Scientist: The target is a ClbS/DfsB family four-helix bundle protein from a Caldilineaceae bacterium: MYMKTHILSALREEFDHWERVLADLSEEQIHAVPQPDELSLKDELAHLWAWQQRSIARLAAGVNNTEPQMPAWWPDATVTRPEESDDHEAVTDRINAQIYEAYRDRPWTQVYTQWRTDFLRFLELGEAITEPALLDASRFSWLNGYSLADVLLGSYDHHQEHLEKLLARL

The starting minibinder is: MISAEEVKKILEKYLAAVWFFPKPDVAYFFHRVNGKYYLYSDYYGETELIEFDTFEELIAKLLELVEKFEVTEEEIMAGYIY

Predicted complex (target, then binder):
């Protein structure tokens, strides 16, 4: 009935779906590069995990009533960010390349464990936020008109996009 | 008032996170989850979550709201944040 419960249930179902799919994959499937300029599953999961670090920083800031402590790869205030650029796609591509370079050498078991741990942390933080705080688009100035609910649904959609892509190539 | 064609383009591109803010203290939030389409509404603190089986049903409801409140493009926030 409530929006918070609805969103968190959807996120938990997304997590469970990822877990089922990942459990059935071979070492070869995890490391295969489908096309020359595409990521292996290991690198795609690292990409998801990296962006989840920003989402976690935002939720934690909401729980603690602080400003978010963004991950190290996130541009500081002096660098153009995706939401500040007319060419959002080009700026996002540059950030994704930095994420790839930062995590490309991490083994699968580390990437998987970190992704799993942080997804569960993300859910825990979401549970800790009251529904009024979650839905109020004006409550956190550092969200620039977005709400924390948008952060939750953004992470859901990002994971769903990559999961659909993975399922299509299996 | 935003055109029906532009509303459809926005929802086709950004359905997972689309807010309409037609008035102070009135907000609508459109999203999809698990193959279903949802409208969350907050009308002066009175909240509701409505489920639709199809995108066409959601579009029809959204266009009704656009006409009712004469919604402009500036009153729409669409996109992903994560």
């Amino acid at each position: 009935m409530y929006m918070k419960t609805h969103i968190l249930s959807a996120l938990r179902e997304e997590f469970d779906h990822w877990e089922r799919v990942l459990a059935d994959l071979s070492e070869e499937q995890i490391h295969a590069v489908p096309q020359p300029d595409e990521l292996s599953l290991k690198d795609e999961l690292a990409h998801l995990w990296a962006w989840q670090q920003r989402s976690i920083a935002r939720l934690a800031a909401g729980v603690n009533n602080t400003e978010p402590q963004m991950p190290a790869w996130w541009p500081d205030a002096t660098v153009t960010r995706p939401e500040e650029s007319d060419d959002h796609e080009a700026v996002t591509d540059r950030i994704n390349a930095q994420i790839y370079e930062a995590y490309r050498d991490r083994p699968w078991t580390q990437v998987y464990t970190q992704w799993r741990t942080d997804f569960l942390r993300f859910l825990e933080l979401g549970e800790a936020i009251t529904e009024p705080a979650l839905l109020d688009a004006s409550r956190f100035s550092w969200l620039n008109g977005y709400s924390l609910a948008d952060v939750l649904l953004g992470s859901y959609d990002h994971h769903q996009e990559h999961l659909e892509k993975l399922l299509a190539r299996l | 008032m935003i055109s029906a064609e532009e509303v459809k383009k926005i929802l086709e591109k950004y359905l997972a996170a689309v807010w309409f803010f037609p008035k102070p203290d009135v907000a609508y939030f459109f999203h999809r989850v698990n193959g279903k389409y949802y409208l969350y509404s907050d009308y002066y603190g009175e909240t509701e979550l409505i489920e639709f089986d199809t995108f066409e049903e959601l579009i029809a409801k959204l266009l009704e709201l656009v006409e009712k409140f004469e919604v402009t493009e500036e009153e729409i926030m669409a996109g992903y944040i994560y």

Colleague: Every structure and binding change here is a computational prediction, not an observation.

Scientist: The first design puts leucine in place of binder Arg32, which grazes target Tyr156 from strand 2, and methionine in place of Tyr38, which rests against target His6 from strand 3. Does that undermine what the starting sequence does well?

Colleague: Yes, predicted binding falls sharply. No reliable bound arrangement emerges, and neither change can be blamed alone. The start remains the parent sequence.

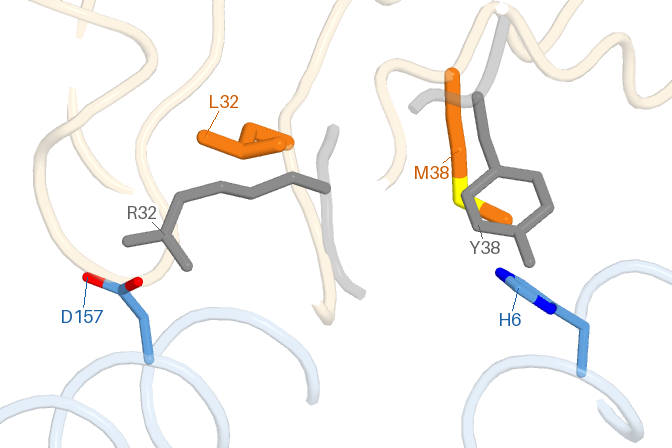
Leucine replaces binder Arg32 and methionine replaces Tyr38, overlaid on the parent's pose, with old side chains gray, new ones orange, and target His6 and Asp157 blue. These views use one predicted model apiece and draw its polar contacts as dashes; the text counts only contacts that most of the models share.

Scientist: Binder Asn34, in a loop, hydrogen-bonds to target Glu13. How does binding shift, if at all, with arginine in its place?

Colleague: It shifts far upward in the prediction, making this the parent sequence. Arg34 forms a salt bridge with target Glu13, lies against Ala10, hydrogen-bonds to Ser9 and makes a backbone hydrogen bond with Tyr156. Its length and positive charge probably suit this acidic spot. Binder Ala78 also gains a backbone hydrogen bond with target Tyr146.

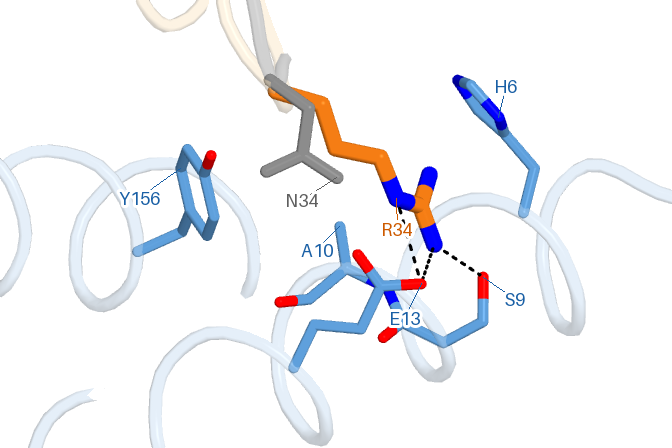
Arginine replaces binder Asn34 beside target Ser9, Ala10, Glu13 and Tyr156.

Scientist: In the binder's terminal loop, Met77 contacts target Gly145 and Tyr146. Binder Tyr82 sits against target Trp51, Gly154 and His158, with backbone hydrogen bonds to Arg54 and Arg58. With asparagine in place of both, is binding tighter or looser?

Colleague: Much looser, as modelled. Both asparagines only skim the target. Small polar side chains probably cannot supply the lost packing, though either change could dominate.

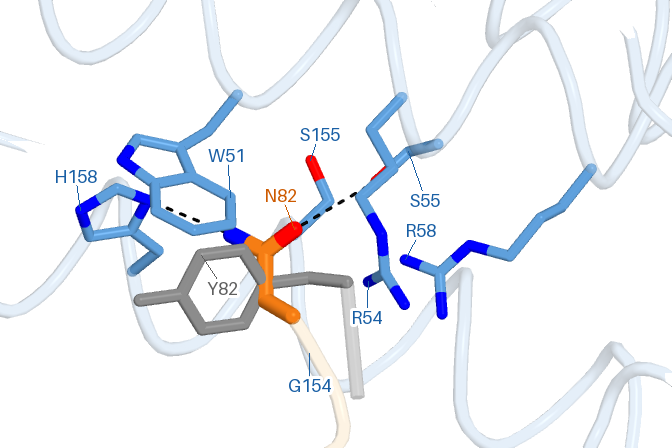
Asparagine replaces binder Tyr82 near target Trp51, Arg54, Arg58 and His158.

Scientist: Take alanine in place of binder Arg34, the partner of target Glu13, plus proline in place of binder Tyr80, a loop residue with no consistent contact in the parent sequence. Harmful or helpful?

Colleague: Very harmful, the prediction suggests, with no dependable placement on the target. Alanine cannot form the salt bridge, and proline may distort the loop, but their effects are not separated.

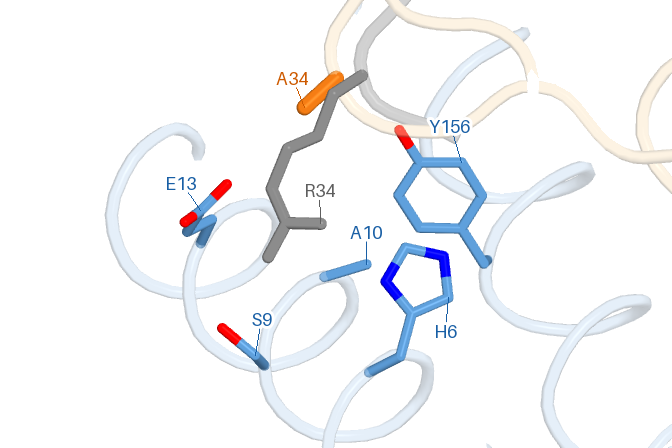
Alanine replaces binder Arg34 near target Ser9, Ala10, Glu13 and Tyr156.

Scientist: Binder Phe29, on strand 2, lies against target Met3, Ala149, Asp150 and Leu153. Would one anticipate weaker binding with leucine in its place?

Colleague: No, far better binding is predicted, and this becomes the parent sequence. Leu29 only brushes target Met3 and Leu153. Binder Ala17 now meets target Leu153 and binder Tyr82 reaches target Ser155, while binder Phe21 leaves target Ala137. These contacts do not readily explain the gain; perhaps a smaller side chain lets its neighbours settle.

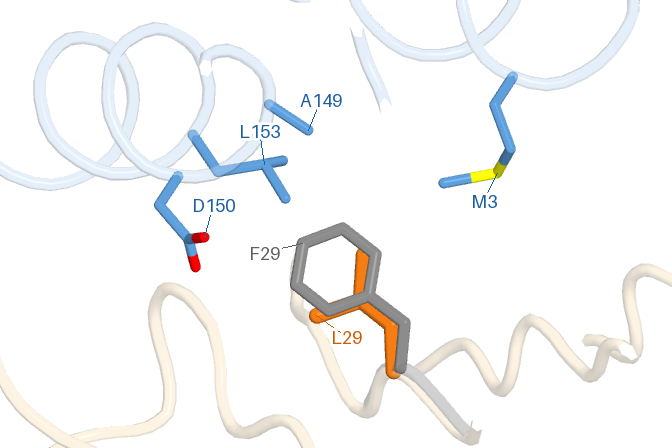
Leucine replaces binder Phe29 beside target Met3, Ala149, Asp150 and Leu153.

Scientist: Next comes leucine in place of binder Val33, which touches target Ala10 and Tyr156 from strand 2, with alanine in place of binder Leu62, in helix 2 without lasting target contact. Does this undermine the parent sequence?

Colleague: No, it builds on it, with better predicted binding, and both changes carry forward. Leu33 keeps valine's partners and adds target His6, Ile7 and Leu153. Binder Phe21 regains target Ala137 and binder Leu29 settles against target Leu153, while binder Trp19 loses target Leu135. Fuller hydrophobic packing by Leu33 is plausible, but neither change is isolated.

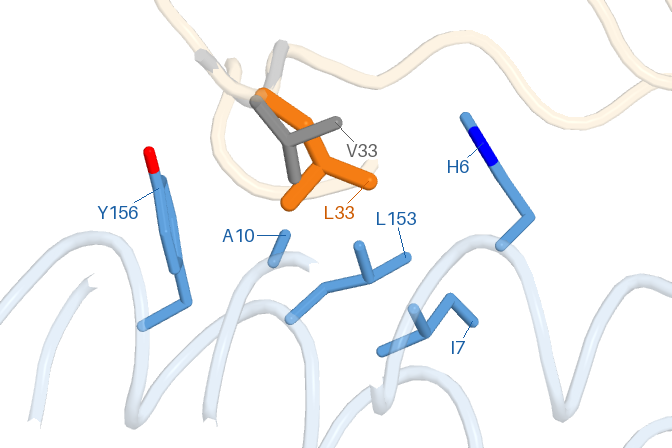
Leucine replaces binder Val33 among target His6, Ile7, Ala10, Leu153 and Tyr156.

Scientist: How does binding shift with glutamine in place of binder Tyr40, which leans on target Met3 and Leu135 from strand 3?

Colleague: It shifts downward in the prediction. Gln40 keeps target Met3 but loses Leu135, suggesting that the ring covers this nonpolar patch better. Binder Phe21 also loses target Ala137, while binder Tyr80 picks up target His88.

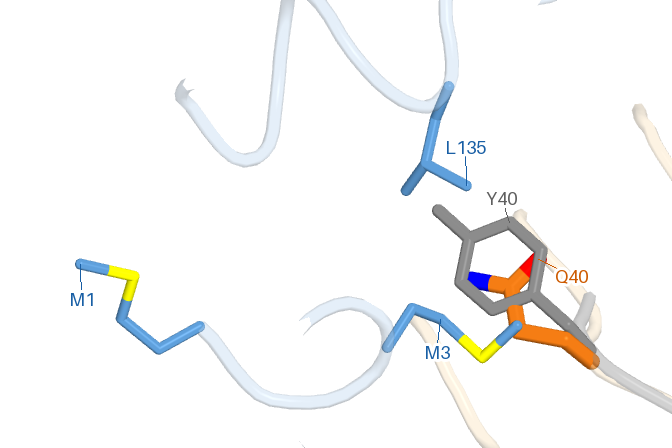
Glutamine replaces binder Tyr40 near target Met1, Met3 and Leu135.

Scientist: Binder Leu33 nestles among target His6, Ile7, Ala10, Leu153 and Tyr156. Does a design with glutamate in its place bind more tightly or more loosely?

Colleague: Far more loosely, by prediction, and without a convincing complex. Burying a negative charge on this largely nonpolar surface is probably costly.

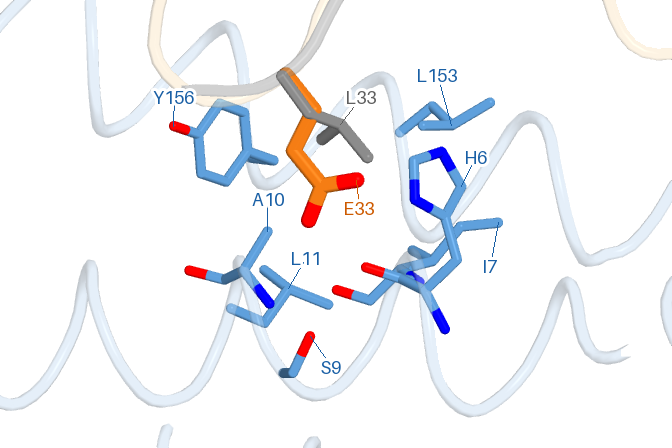
Glutamate replaces binder Leu33, overlaid on the parent's pose near target Ile7, Ala10, Leu153 and Tyr156.

Scientist: Binder Trp19, on strand 1, hydrogen-bonds to target Asp150. Is serine in its place harmful or helpful?

Colleague: Neither, apparently: predicted binding is similar, so Trp19 stays. Ser19 hardly reaches Asp150. Binder Tyr40 gains target Tyr2, while binder Arg34 and Tyr82 lose packing against target Glu13 and Ser155, respectively. The tryptophan's hydrogen bond seems dispensable.

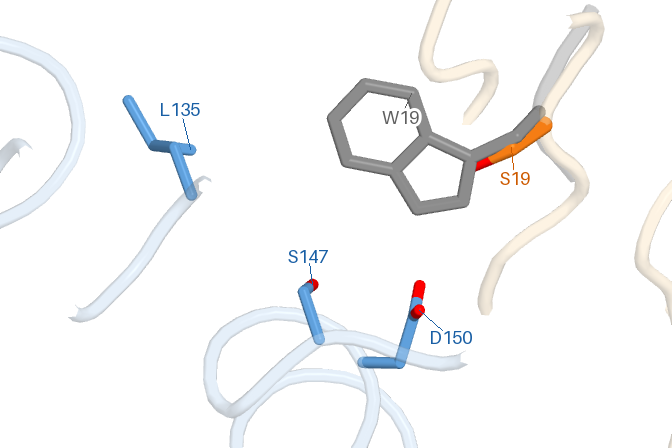
Serine replaces binder Trp19 near target Leu135, Ser147 and Asp150.

Scientist: Would one anticipate weaker binding with proline in place of binder Leu33, which spans target Ala10 and Leu153?

Colleague: Yes, much weaker binding is expected, and the binder's placement is uncertain. Proline lacks both leucine's reach and a backbone amide hydrogen, so it may disrupt the strand as well as the packing.

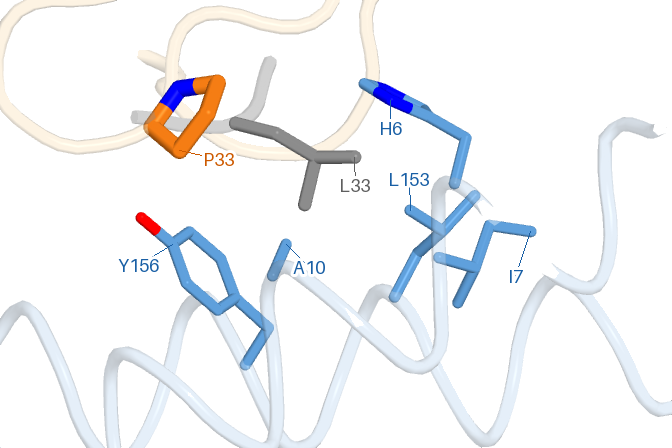
Proline replaces binder Leu33 near target His6, Ile7, Ala10, Leu153 and Tyr156.

Scientist: Binder Ile81, in the terminal loop, contacts target Arg58, Tyr146, Asp150 and Val151. Does tryptophan in its place, with threonine in place of binder Tyr82 beside target Trp51 and His158, undermine the parent sequence?

Colleague: No, it keeps pace in the prediction, though neither change is kept. Thr82 retains only a backbone hydrogen bond with target Arg54. Trp81 also makes one with Arg54 and lies against target Trp51, Trp74 and Thr92. Its large ring may make up for the lost tyrosine packing.

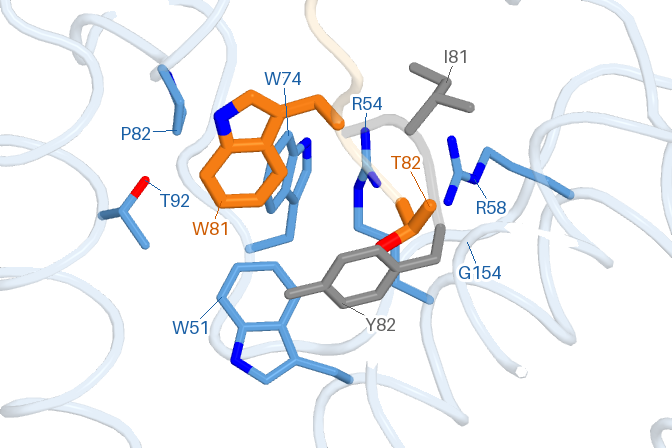
Tryptophan and threonine replace binder Ile81 and Tyr82 near target Trp51, Arg54, Trp74 and Thr92.

Scientist: Binder Ala17, on strand 1, shares target Leu153 with binder Leu33. How does binding shift with lysine in place of Ala17 and aspartate in place of Leu33?

Colleague: Steeply downward, as computed, leaving no trustworthy contacts to read. Both changes bring charge to a hydrophobic patch, and either could be responsible.

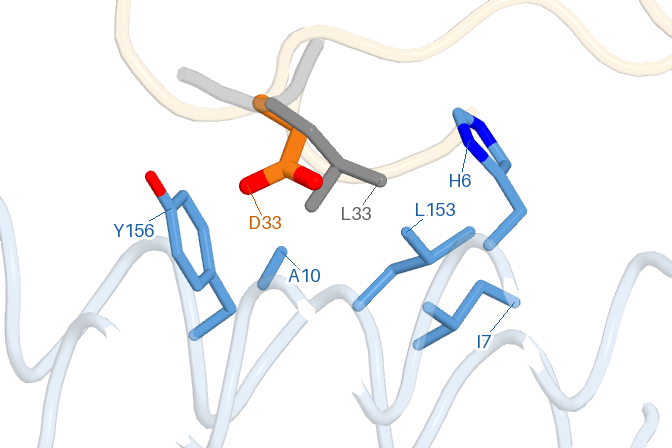
Aspartate replaces binder Leu33, overlaid on the parent's pose near target Ile7, Ala10, Leu153 and Tyr156.

Scientist: Binder Tyr82 covers target Trp51, Gly154, Ser155 and His158. Is binding tighter or looser with just leucine in its place?

Colleague: Neither; it is predicted to bind about as well, and Tyr82 stays. Leu82 holds target Trp51, Gly154 and His158 and the backbone hydrogen bond with Arg54. Binder Gly79 gains a backbone hydrogen bond with target Tyr146, and binder Ile81 trades target Arg58 for Gly154. An aromatic ring appears unnecessary here.

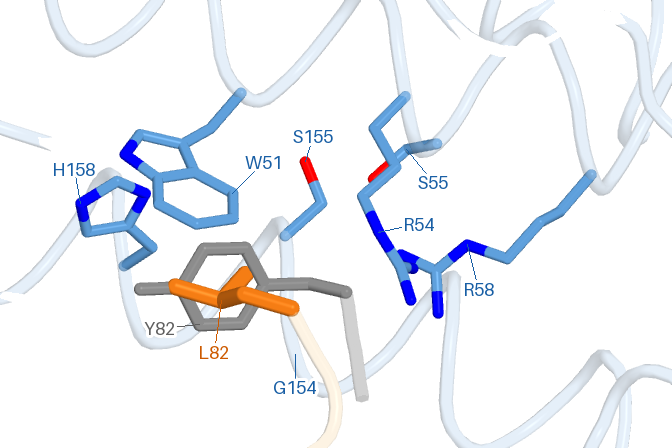
Leucine replaces binder Tyr82 near target Trp51, Arg54, Gly154 and His158.

Scientist: Is glutamine in place of binder Ile81, against target Arg58, Tyr146, Asp150 and Val151, harmful or helpful?

Colleague: Neither, according to the prediction, so the parent sequence stands. Gln81 still lies along target Tyr146, Asp150 and Val151, and hydrogen-bonds to Arg58, which may offset its lower hydrophobicity.

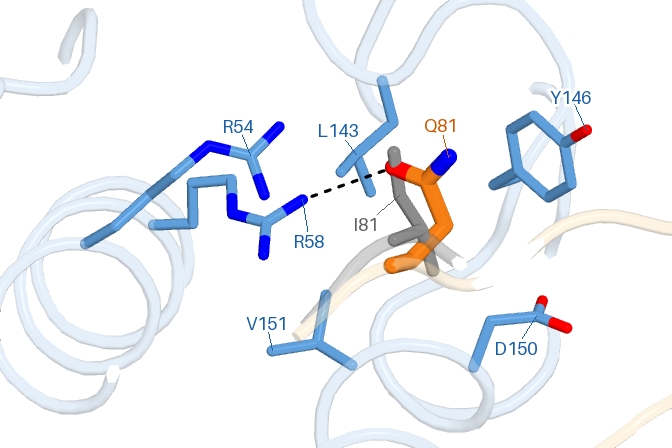
Glutamine replaces binder Ile81 beside target Arg58, Tyr146, Asp150 and Val151.

Scientist: Would one anticipate weaker binding with histidine in place of binder Leu33, next to target Ile7, Ala10 and Tyr156?

Colleague: Yes, far weaker binding is predicted, with no well-defined complex. A rigid, polar ring probably fits poorly where the branched, nonpolar valine and leucine both sit.

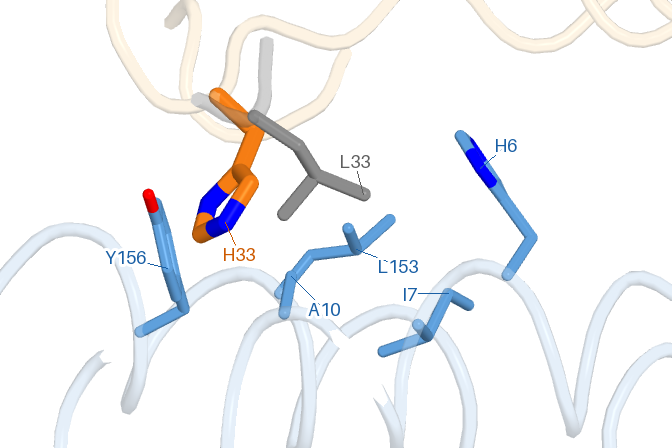
Histidine replaces binder Leu33, overlaid on the parent's pose near target Ile7, Ala10, Leu153 and Tyr156.

Scientist: Which design comes out best overall?

Colleague: The one carrying Leu29, Leu33, Arg34 and Ala62, predicted to bind far better than the start, with a confidently modelled interface: MISAEEVKKILEKYLAAVWFFPKPDVAYLFHRLRGKYYLYSDYYGETELIEFDTFEELIAKALELVEKFEVTEEEIMAGYIY

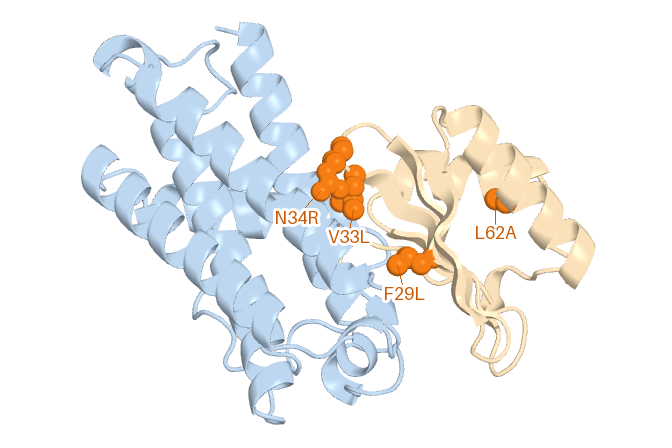
The final complex shows the target in pale blue and the binder in pale orange, with side chains that differ from the start as orange spheres.

Scientist: So what does this target want from a binder?

Colleague: The predictions favor an interface built around binder strand 2 and the following loop. Position 33 suits a branched hydrophobic residue against target Ile7, Ala10, Leu153 and Tyr156; charge, proline and histidine are best avoided there. Position 34 favors arginine, facing target Glu13, and position 29 favors leucine over phenylalanine. On strand 3, position 40 prefers tyrosine to glutamine against target Met3 and Leu135.

The binder's terminal loop allows more variety. Position 81 accepts glutamine and position 82 accepts leucine, but the predictions seem to favor keeping a sizeable hydrophobic side chain against target Trp51, and they disfavor asparagine at binder positions 77 and 82 together.